Interviewer: The target is a MarR family winged helix-turn-helix transcriptional regulator from Bacillales: MDFDVNEYIKRSLGRKLGVSSRLFGNRMNRHFKENGLNVTPEQWRIFVNLRKDEGKTQNMIACATDKDEPSVSRLIDNMIKRNLVKRVPHPTDRRTNLIYLTEEGAQMQEDLINLALKTAAEATEGVNEQDLETCLRVLDKIIENLK

The starting antibody Fv, numbered sequentially along each chain, is: VH: EVQLVESGGGLIQPGGSLRLSCVVSGFTISFYFMSWIRQAPGKGLEWVSVILVDDSPGYADSVKGRFTISRDSSQNTLYLQMNSLRAEDTAVYYCARWLSRRPAWGQGTLVTVSS VL: DIQMTQSPSPLSASVGDRVTITCQASQDFRNMLNWYQQKPGKAPKLLIHDASKLKAGVPSRFSGSGSGTDFTFTISSLQPEDIATYYCQQWRLKKYTFGGGTKVEIK

Co-folded model of the target and the binder:
């Protein structure tokens, strides 16, 4: 059996997922910059896991974003300097801090979510309803299988 | 075919409660932002509430604290729980799938709040 | 407090006329603004998204322009079936505020 590496790469599920994710992220980041929202893709991934009314530890954030705690800590420190998030002592464990969105952070998150929706609309241009439904269900299953 | 069907409207006294339902078909409700939009008789459209894909809700200031948006993904149904109803809540309530390029609207259900 | 002012309201015009509706916002919405058409007894229908982009299947006589705080919706040649109320809707801030509407009638 002759294996054509180039044909495999073009057709592979892994390549399609990787390229799609990268192009989606690039378009979304362009929208952020064009709209004056100075947020890195790494900060965005943290932002999406945070709430104004619910605190999360940095360990919870690291697990949710698949990042190590030192990387999360550095990103959180930068976001604190920009008044987008805050650390609040845990109510029952004084050795632990909870991370919350500030009011400014929550307002920025809303803008970022709307631009992500714009990006999703661009990415699915010309995709009919049934194909989009199937695509989303398949992606959910892939995510489930890989957890 | 995408369809959204609202129900649960009716006549209610001020201070009363009412729960609206919106059964959808042709798409999976949990994949999209869903909204309630209302229109008082002879008036314009007013956004009421949205529920995000992670079930995070948003509300207009005029209904915050009184209305609760929710959904049941197993029944493909969106809900609006309306408490402490006022005369100014009288309107046709539309269920809508919100996506800037793929909006879909129901035909609406009338809520009348009158003594 | 988000305010969106549509002008004119109402509007009467003859078949074939160029009709222009403006939407003026109290805050910057960039291009995150849509235009809807609503006929009596019907749910609203999206015509223009992202300020200027025509939804597929919408006649080319409809157009939109503008950004920031000032947006314009145009019907290049009014047809009898265009009798409706037209709404602008922002989706940048405070969750999807609509303008007050412009009722277009044939005189």
């Amino acid at each position: 059996m002759d294996f054509d590496v180039n044909e495999y790469i073009k057709r592979s599920l892994g390549r399609k997922l990787g390229v799609s994710s990268r192009l989606f992220g690039n378009r979304m980041n362009r929208h952020f910059k064009e709209n004056g929202l100075n947020v890195t893709p790494e900060q965005w991934r943290i932002f999406v896991n945070l709430r104004k009314d619910e605190g999360k530890t940095q360990n919870m954030i690291a697990c949710a974003t698949d990042k190590d705690e030192p990387s999360v800590s550095r990103l959180i420190d930068n976001m604190i300097k920009r008044n987008l998030v805050k650390r609040v002592p845990h109510p029952t464990d004084r050795r632990t801090n909870l991370i919350y969105l500030t009011e400014e952070g929550a307002q920025m998150q809303e803008d970022l979510i709307n631009l992500a929706l714009k990006t999703a609309a661009e990415a699915t241009e010309g995709v009919n309803e049934q194909d989009l439904e199937t695509c989303l269900r398949v992606l959910d299953k892939i995510i489930e299988n890989l957890k | 075919e995408v369809q959204l069907v609202e129900s649960g409207g009716g006549l209610i006294q001020p201070g009363g409660s009412l729960r609206l339902s919106c059964v959808v078909s042709g798409f999976t409700i949990s994949f999209y932002f869903m909204s309630w939009i209302r229109q008082a008789p002879g008036k314009g459209l007013e956004w009421v509430s949205v529920i995000l894909v992670d079930d995070s809700p948003g509300y207009a200031d005029s209904v915050k604290g009184r209305f609760t948006i929710s959904r049941d993904s197993s029944q493909n149904t969106l809900y609006l729980q309306m408490n402490s109803l006022r005369a100014e809540d009288t309107a046709v309530y539309y269920c809508a799938r919100w996506l800037s390029r793929r909006p879909a609207w129901g035909q609406g259900t009338l809520v009348t709040v009158s003594s | 407090d988000i305010q969106m002012t549509q002008s004119p309201s109402p509007l009467s015009a003859s078949v074939g006329d160029r009709v222009t509706i403006t939407c003026q916002a109290s805050q910057d919405f960039r291009n995150m603004l849509n235009w809807y058409q609503q006929k009596p007894g019907k749910a609203p229908k999206l015509l223009i998204h992202d300020a200027s982009k025509l939804k597929a299947g919408v006649p080319s006589r409809f157009s939109g322009s503008g950004s920031g705080t000032d947006f314009t919706f145009t019907i290049s040649s009014l047809q009898p079936e265009d009798i409706a109320t037209y709404y602008c809707q922002q989706w940048r801030l405070k969750k999807y505020t609509f303008g007050g509407g412009t009722k277009v009638e044939i005189k």

What does the site look like?

Designer: It is mostly helical, mixing charged target residues such as Asp111, Lys118, Glu129 and Glu133 with nonpolar ones such as Ile113, Ala121 and Leu136. All structures and effects on binding here are a prediction model's presumably reasonable guesses, not measurements.

Interviewer: How does heavy R102K with light D50P/W91I fare?

Designer: It ranks worse. In the parent sequence, our best so far, heavy Arg102 in CDR-H3 forms a salt bridge with target Glu129 and hydrogen-bonds to the target backbone. Light Trp91 lies against target Lys118, which light Asp50 only grazes. The variant cannot be placed reliably, and no single substitution can be blamed.

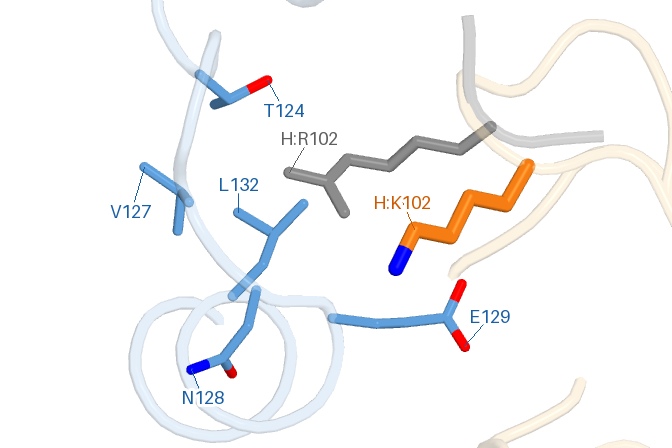
Heavy R102K near target Thr124, Val127 and Glu129, with the old side chain gray, the new one orange and target residues blue. Here and below, any dashes link polar atoms that lie close in one sampled model; some don't hold up in repeat predictions, and the text doesn't count them.

Interviewer: What about heavy F31L, in CDR-H1?

Designer: It is predicted to impair binding. Heavy Phe31 rests against target Glu133, Leu136 and Arg137, and leucine yields no dependable pose. A smaller, branched side chain may cover that helix surface less well than a flat ring.

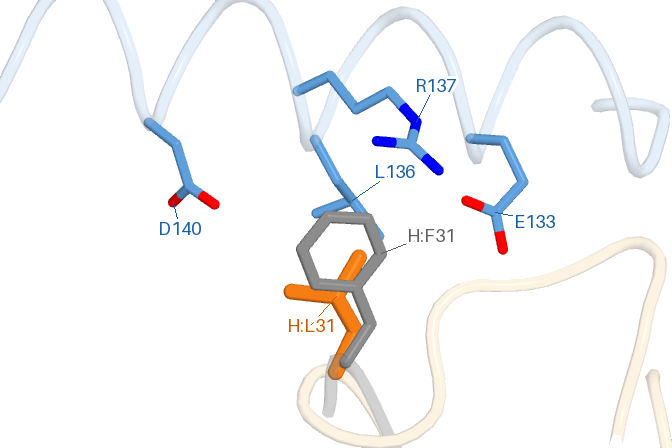
Heavy F31L laid onto the earlier pose, with target Glu133, Leu136 and Arg137.

Interviewer: And heavy T28L, in the same loop?

Designer: That comes out behind in the prediction. Heavy Thr28 hydrogen-bonds to target Glu133 and Arg137. Leucine has no hydroxyl to do so, which may be why the variant's placement is uncertain.

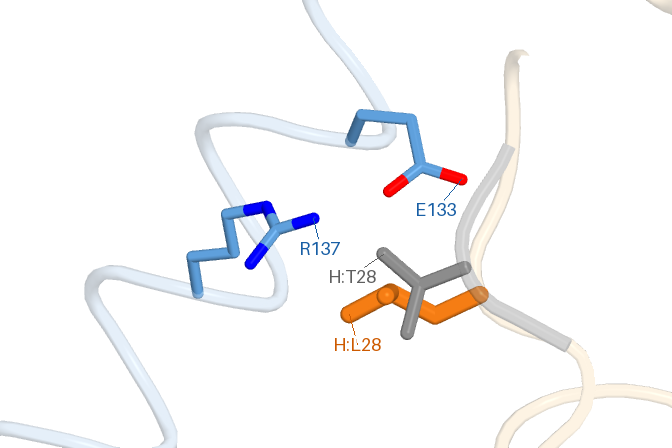
Heavy T28L laid onto the earlier pose, with target Glu133 and Arg137.

Interviewer: What does light Y96S do in CDR-L3?

Designer: It is predicted to be harmful, and no trustworthy pose emerges. Light Tyr96 only brushes target Asn114, so the contacts don't explain this.

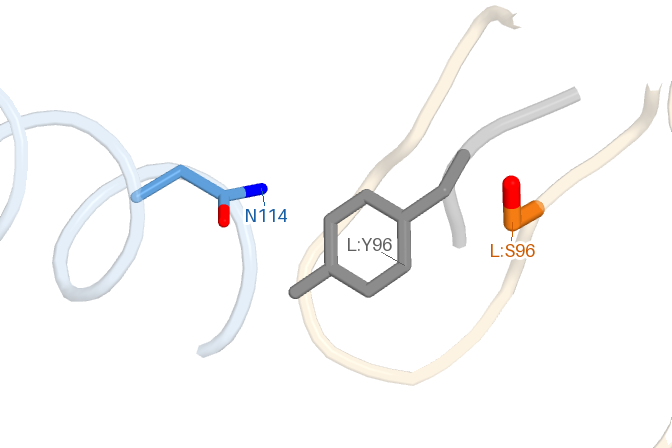
Light Y96S beside target Asn114.

Interviewer: How about heavy F31Y?

Designer: It ranks far better and becomes the parent sequence. Tyrosine keeps the ring against target Glu133, Leu136 and Arg137, and adds packing and a hydrogen bond with target Asp140. Given the leucine result, the ring probably supplies the fit and the hydroxyl an extra anchor. That apparently outweighs two lost contacts, heavy Trp98 with target Leu117 and light Asn31 with target Lys118.

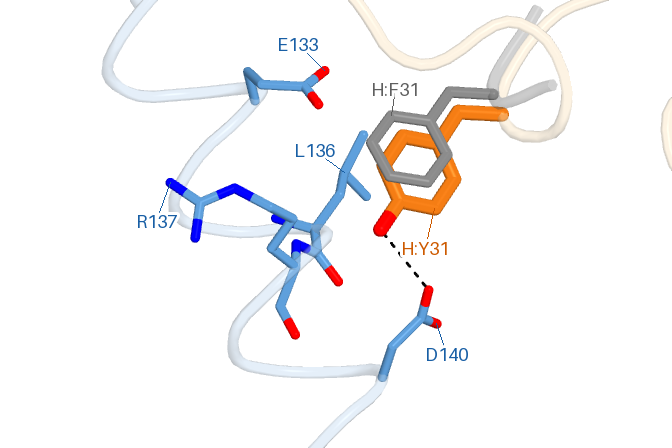
Heavy F31Y with target Glu133, Leu136, Arg137 and Asp140.

Interviewer: What happens with heavy F27N, also in CDR-H1?

Designer: It ranks worse. Either residue hardly reaches target Glu133, but the pose shifts. Heavy Asp54 and Ser56 lose target Arg51, and heavy Val2 leaves target Glu129, while new contacts include heavy Tyr32 with target Glu133. The phenylalanine may support the loop's shape.

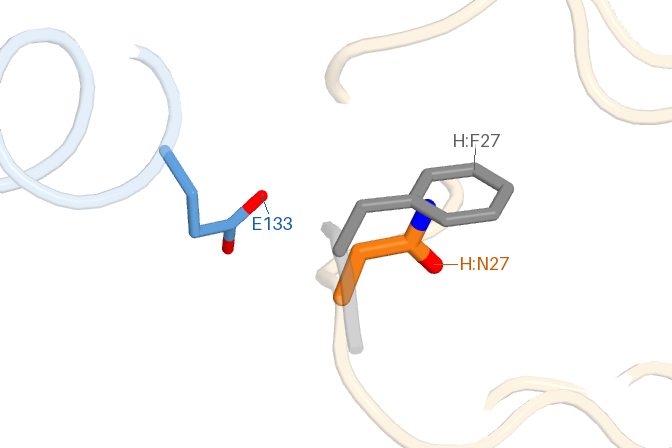
Heavy F27N beside target Glu133.

Interviewer: And heavy T28I?

Designer: It comes out far behind in the prediction. Threonine's side-chain hydrogen bond to target Glu133 is impossible for isoleucine, and the variant has no reliable placement. Isoleucine keeps threonine's branching yet loses, as leucine does, which points to the hydroxyl.

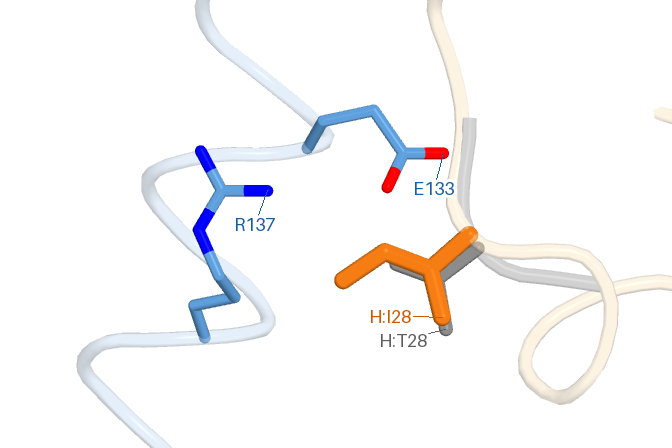
Heavy T28I with target Glu133 and Arg137.

Interviewer: What about light R92Y, in CDR-L3?

Designer: It is predicted to be harmless, but brings no gain and is not kept. Arginine's salt bridge to target Asp111 and backbone hydrogen bond to target Asn114 give way to a hydrogen bond with the aspartate and packing against both. The trade seems even.

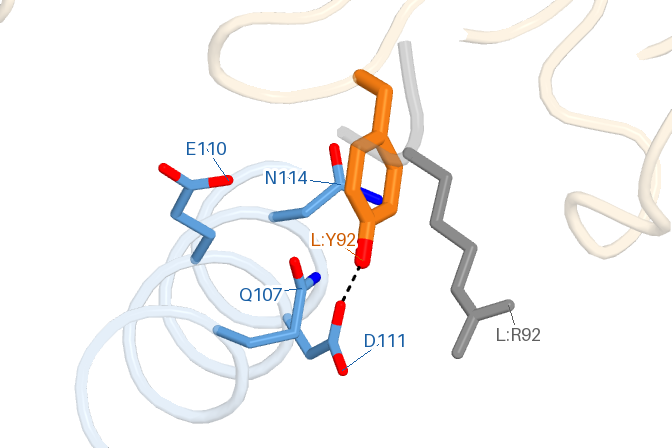
Light R92Y with target Gln107, Glu110, Asp111 and Asn114.

Interviewer: How does heavy D55G do, in CDR-H2?

Designer: It ranks about the same, and aspartate stays. Neither residue has a lasting contact with the target, so there is presumably little to lose.

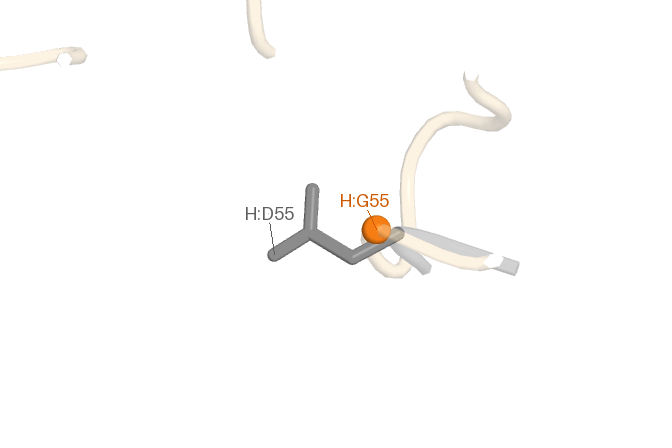
Heavy D55G, with no target residue near enough to draw.

Interviewer: And heavy R101K, in CDR-H3?

Designer: It comes out level in the prediction and is not carried forward. Both side chains lie against target Ala121. Lysine adds a salt bridge to target Glu125, but heavy Asp54 loses its own to target Arg51, perhaps cancelling the gain.

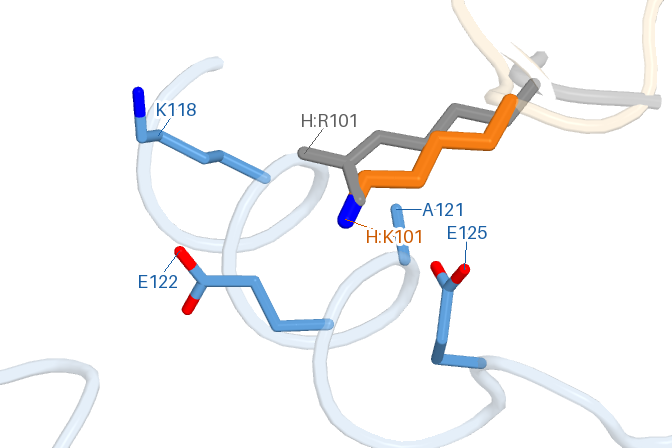
Heavy R101K with target Ala121, Glu122 and Glu125.

Interviewer: What about heavy R101F?

Designer: It is predicted to improve binding and joins the parent sequence. The ring covers target Ala120 as well as Ala121, and those small nonpolar residues plausibly suit it better than a flexible, charged chain. Elsewhere, light Arg30 gains a salt bridge to target Asp111, and light Met32 meets target Asn114.

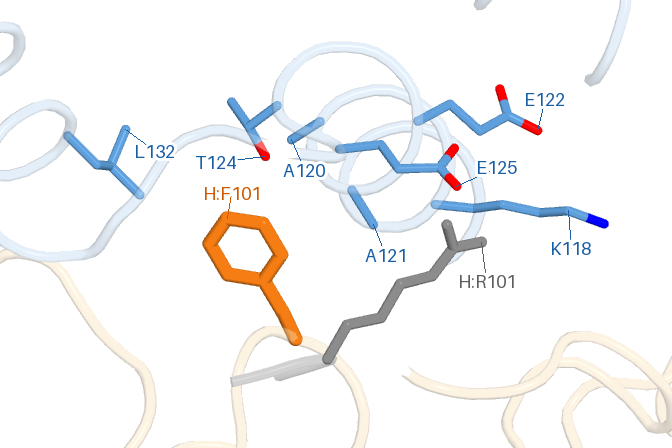
Heavy R101F with target Ala120, Ala121 and their neighbours.

Interviewer: What does light D50E do in CDR-L2?

Designer: The ranking hardly moves, so the parent sequence stands. The longer glutamate forms a salt bridge with target Lys118, which aspartate only skims, but it also nears the like charge of target Glu122. That repulsion, and light Arg30 losing its bridge to target Asp111, may offset the benefit.

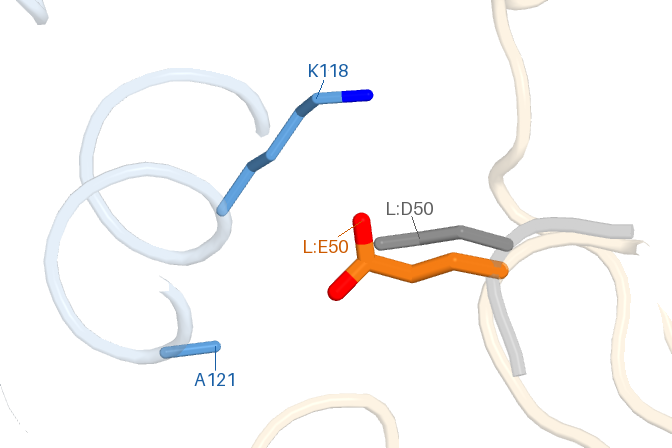
Light D50E with target Lys118 and Ala121.

Interviewer: How does light N31D/M32F/W91F fare?

Designer: The set is predicted to be helpful and is carried forward. In CDR-L1, light Asp31 forms a salt bridge with target Lys118, where asparagine has no stable contact. Light Phe32 keeps methionine's packing against target Asn114 and Leu115 and extends it to Asp111. In CDR-L3, light Phe91 stays against target Asn114 and adds a backbone hydrogen bond to it, although light Arg30 loses its packing against target Asn35. Charge pairing and wider coverage could both contribute, but no variant separates the substitutions.

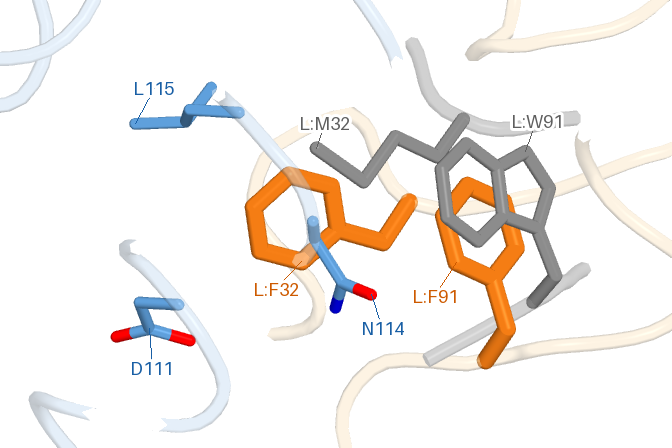
Light M32F/W91F with target Asp111, Asn114 and Leu115.

Interviewer: And heavy R102V?

Designer: It ranks far worse. Arginine hydrogen-bonds to the backbone of target Thr124 and Val127, pairs with target Glu129 and lies against target Leu132. Valine holds none of these, presumably lacking the reach, charge and side-chain donors. Light Asp50 also comes away from target Lys118.

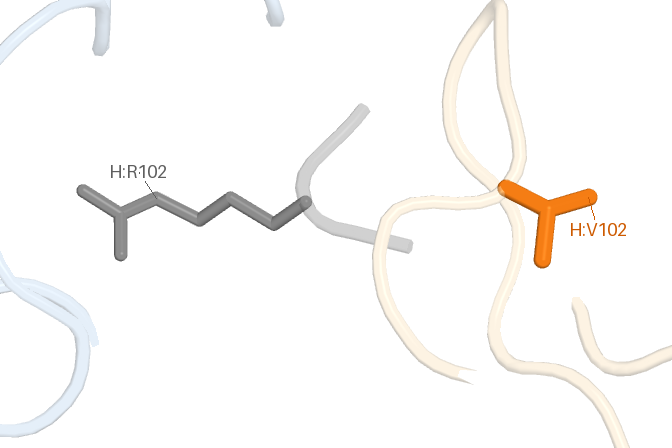
Heavy R102V, with the old binder laid onto the new pose and no target residue near enough to draw.

Interviewer: Which design is best overall?

Designer: The one with heavy F31Y/R101F and light N31D/M32F/W91F. It ranks far better than the start, with a confidently predicted interface: VH: EVQLVESGGGLIQPGGSLRLSCVVSGFTISYYFMSWIRQAPGKGLEWVSVILVDDSPGYADSVKGRFTISRDSSQNTLYLQMNSLRAEDTAVYYCARWLSFRPAWGQGTLVTVSS VL: DIQMTQSPSPLSASVGDRVTITCQASQDFRDFLNWYQQKPGKAPKLLIHDASKLKAGVPSRFSGSGSGTDFTFTISSLQPEDIATYYCQQFRLKKYTFGGGTKVEIK

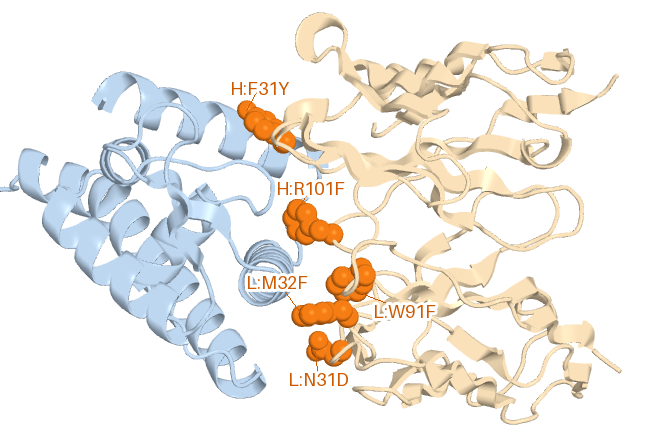
The final complex, with the target pale blue, the binder pale orange and side chains that differ from the start as orange spheres.

Interviewer: So what does this target want from a binder?

Designer: On the heavy chain, the predictions favor tyrosine at 31 to cover the helix and reach target Asp140, threonine at 28 for target Glu133, phenylalanine at 101 over the target's alanine pair, and arginine at 102 for target Glu129 and the nearby backbone. On the light chain, they favor Asp31, Phe32 and Phe91 as a group, facing target Lys118 and the surface around target Asn114. Light 92 tolerates tyrosine, and heavy 55 glycine.

They argue against aliphatic replacements at heavy 28, 31 and 102, and against small polar replacements for heavy Phe27 or light Tyr96, however little those rings touch the target. A new salt bridge brings no predicted gain here when another is lost elsewhere.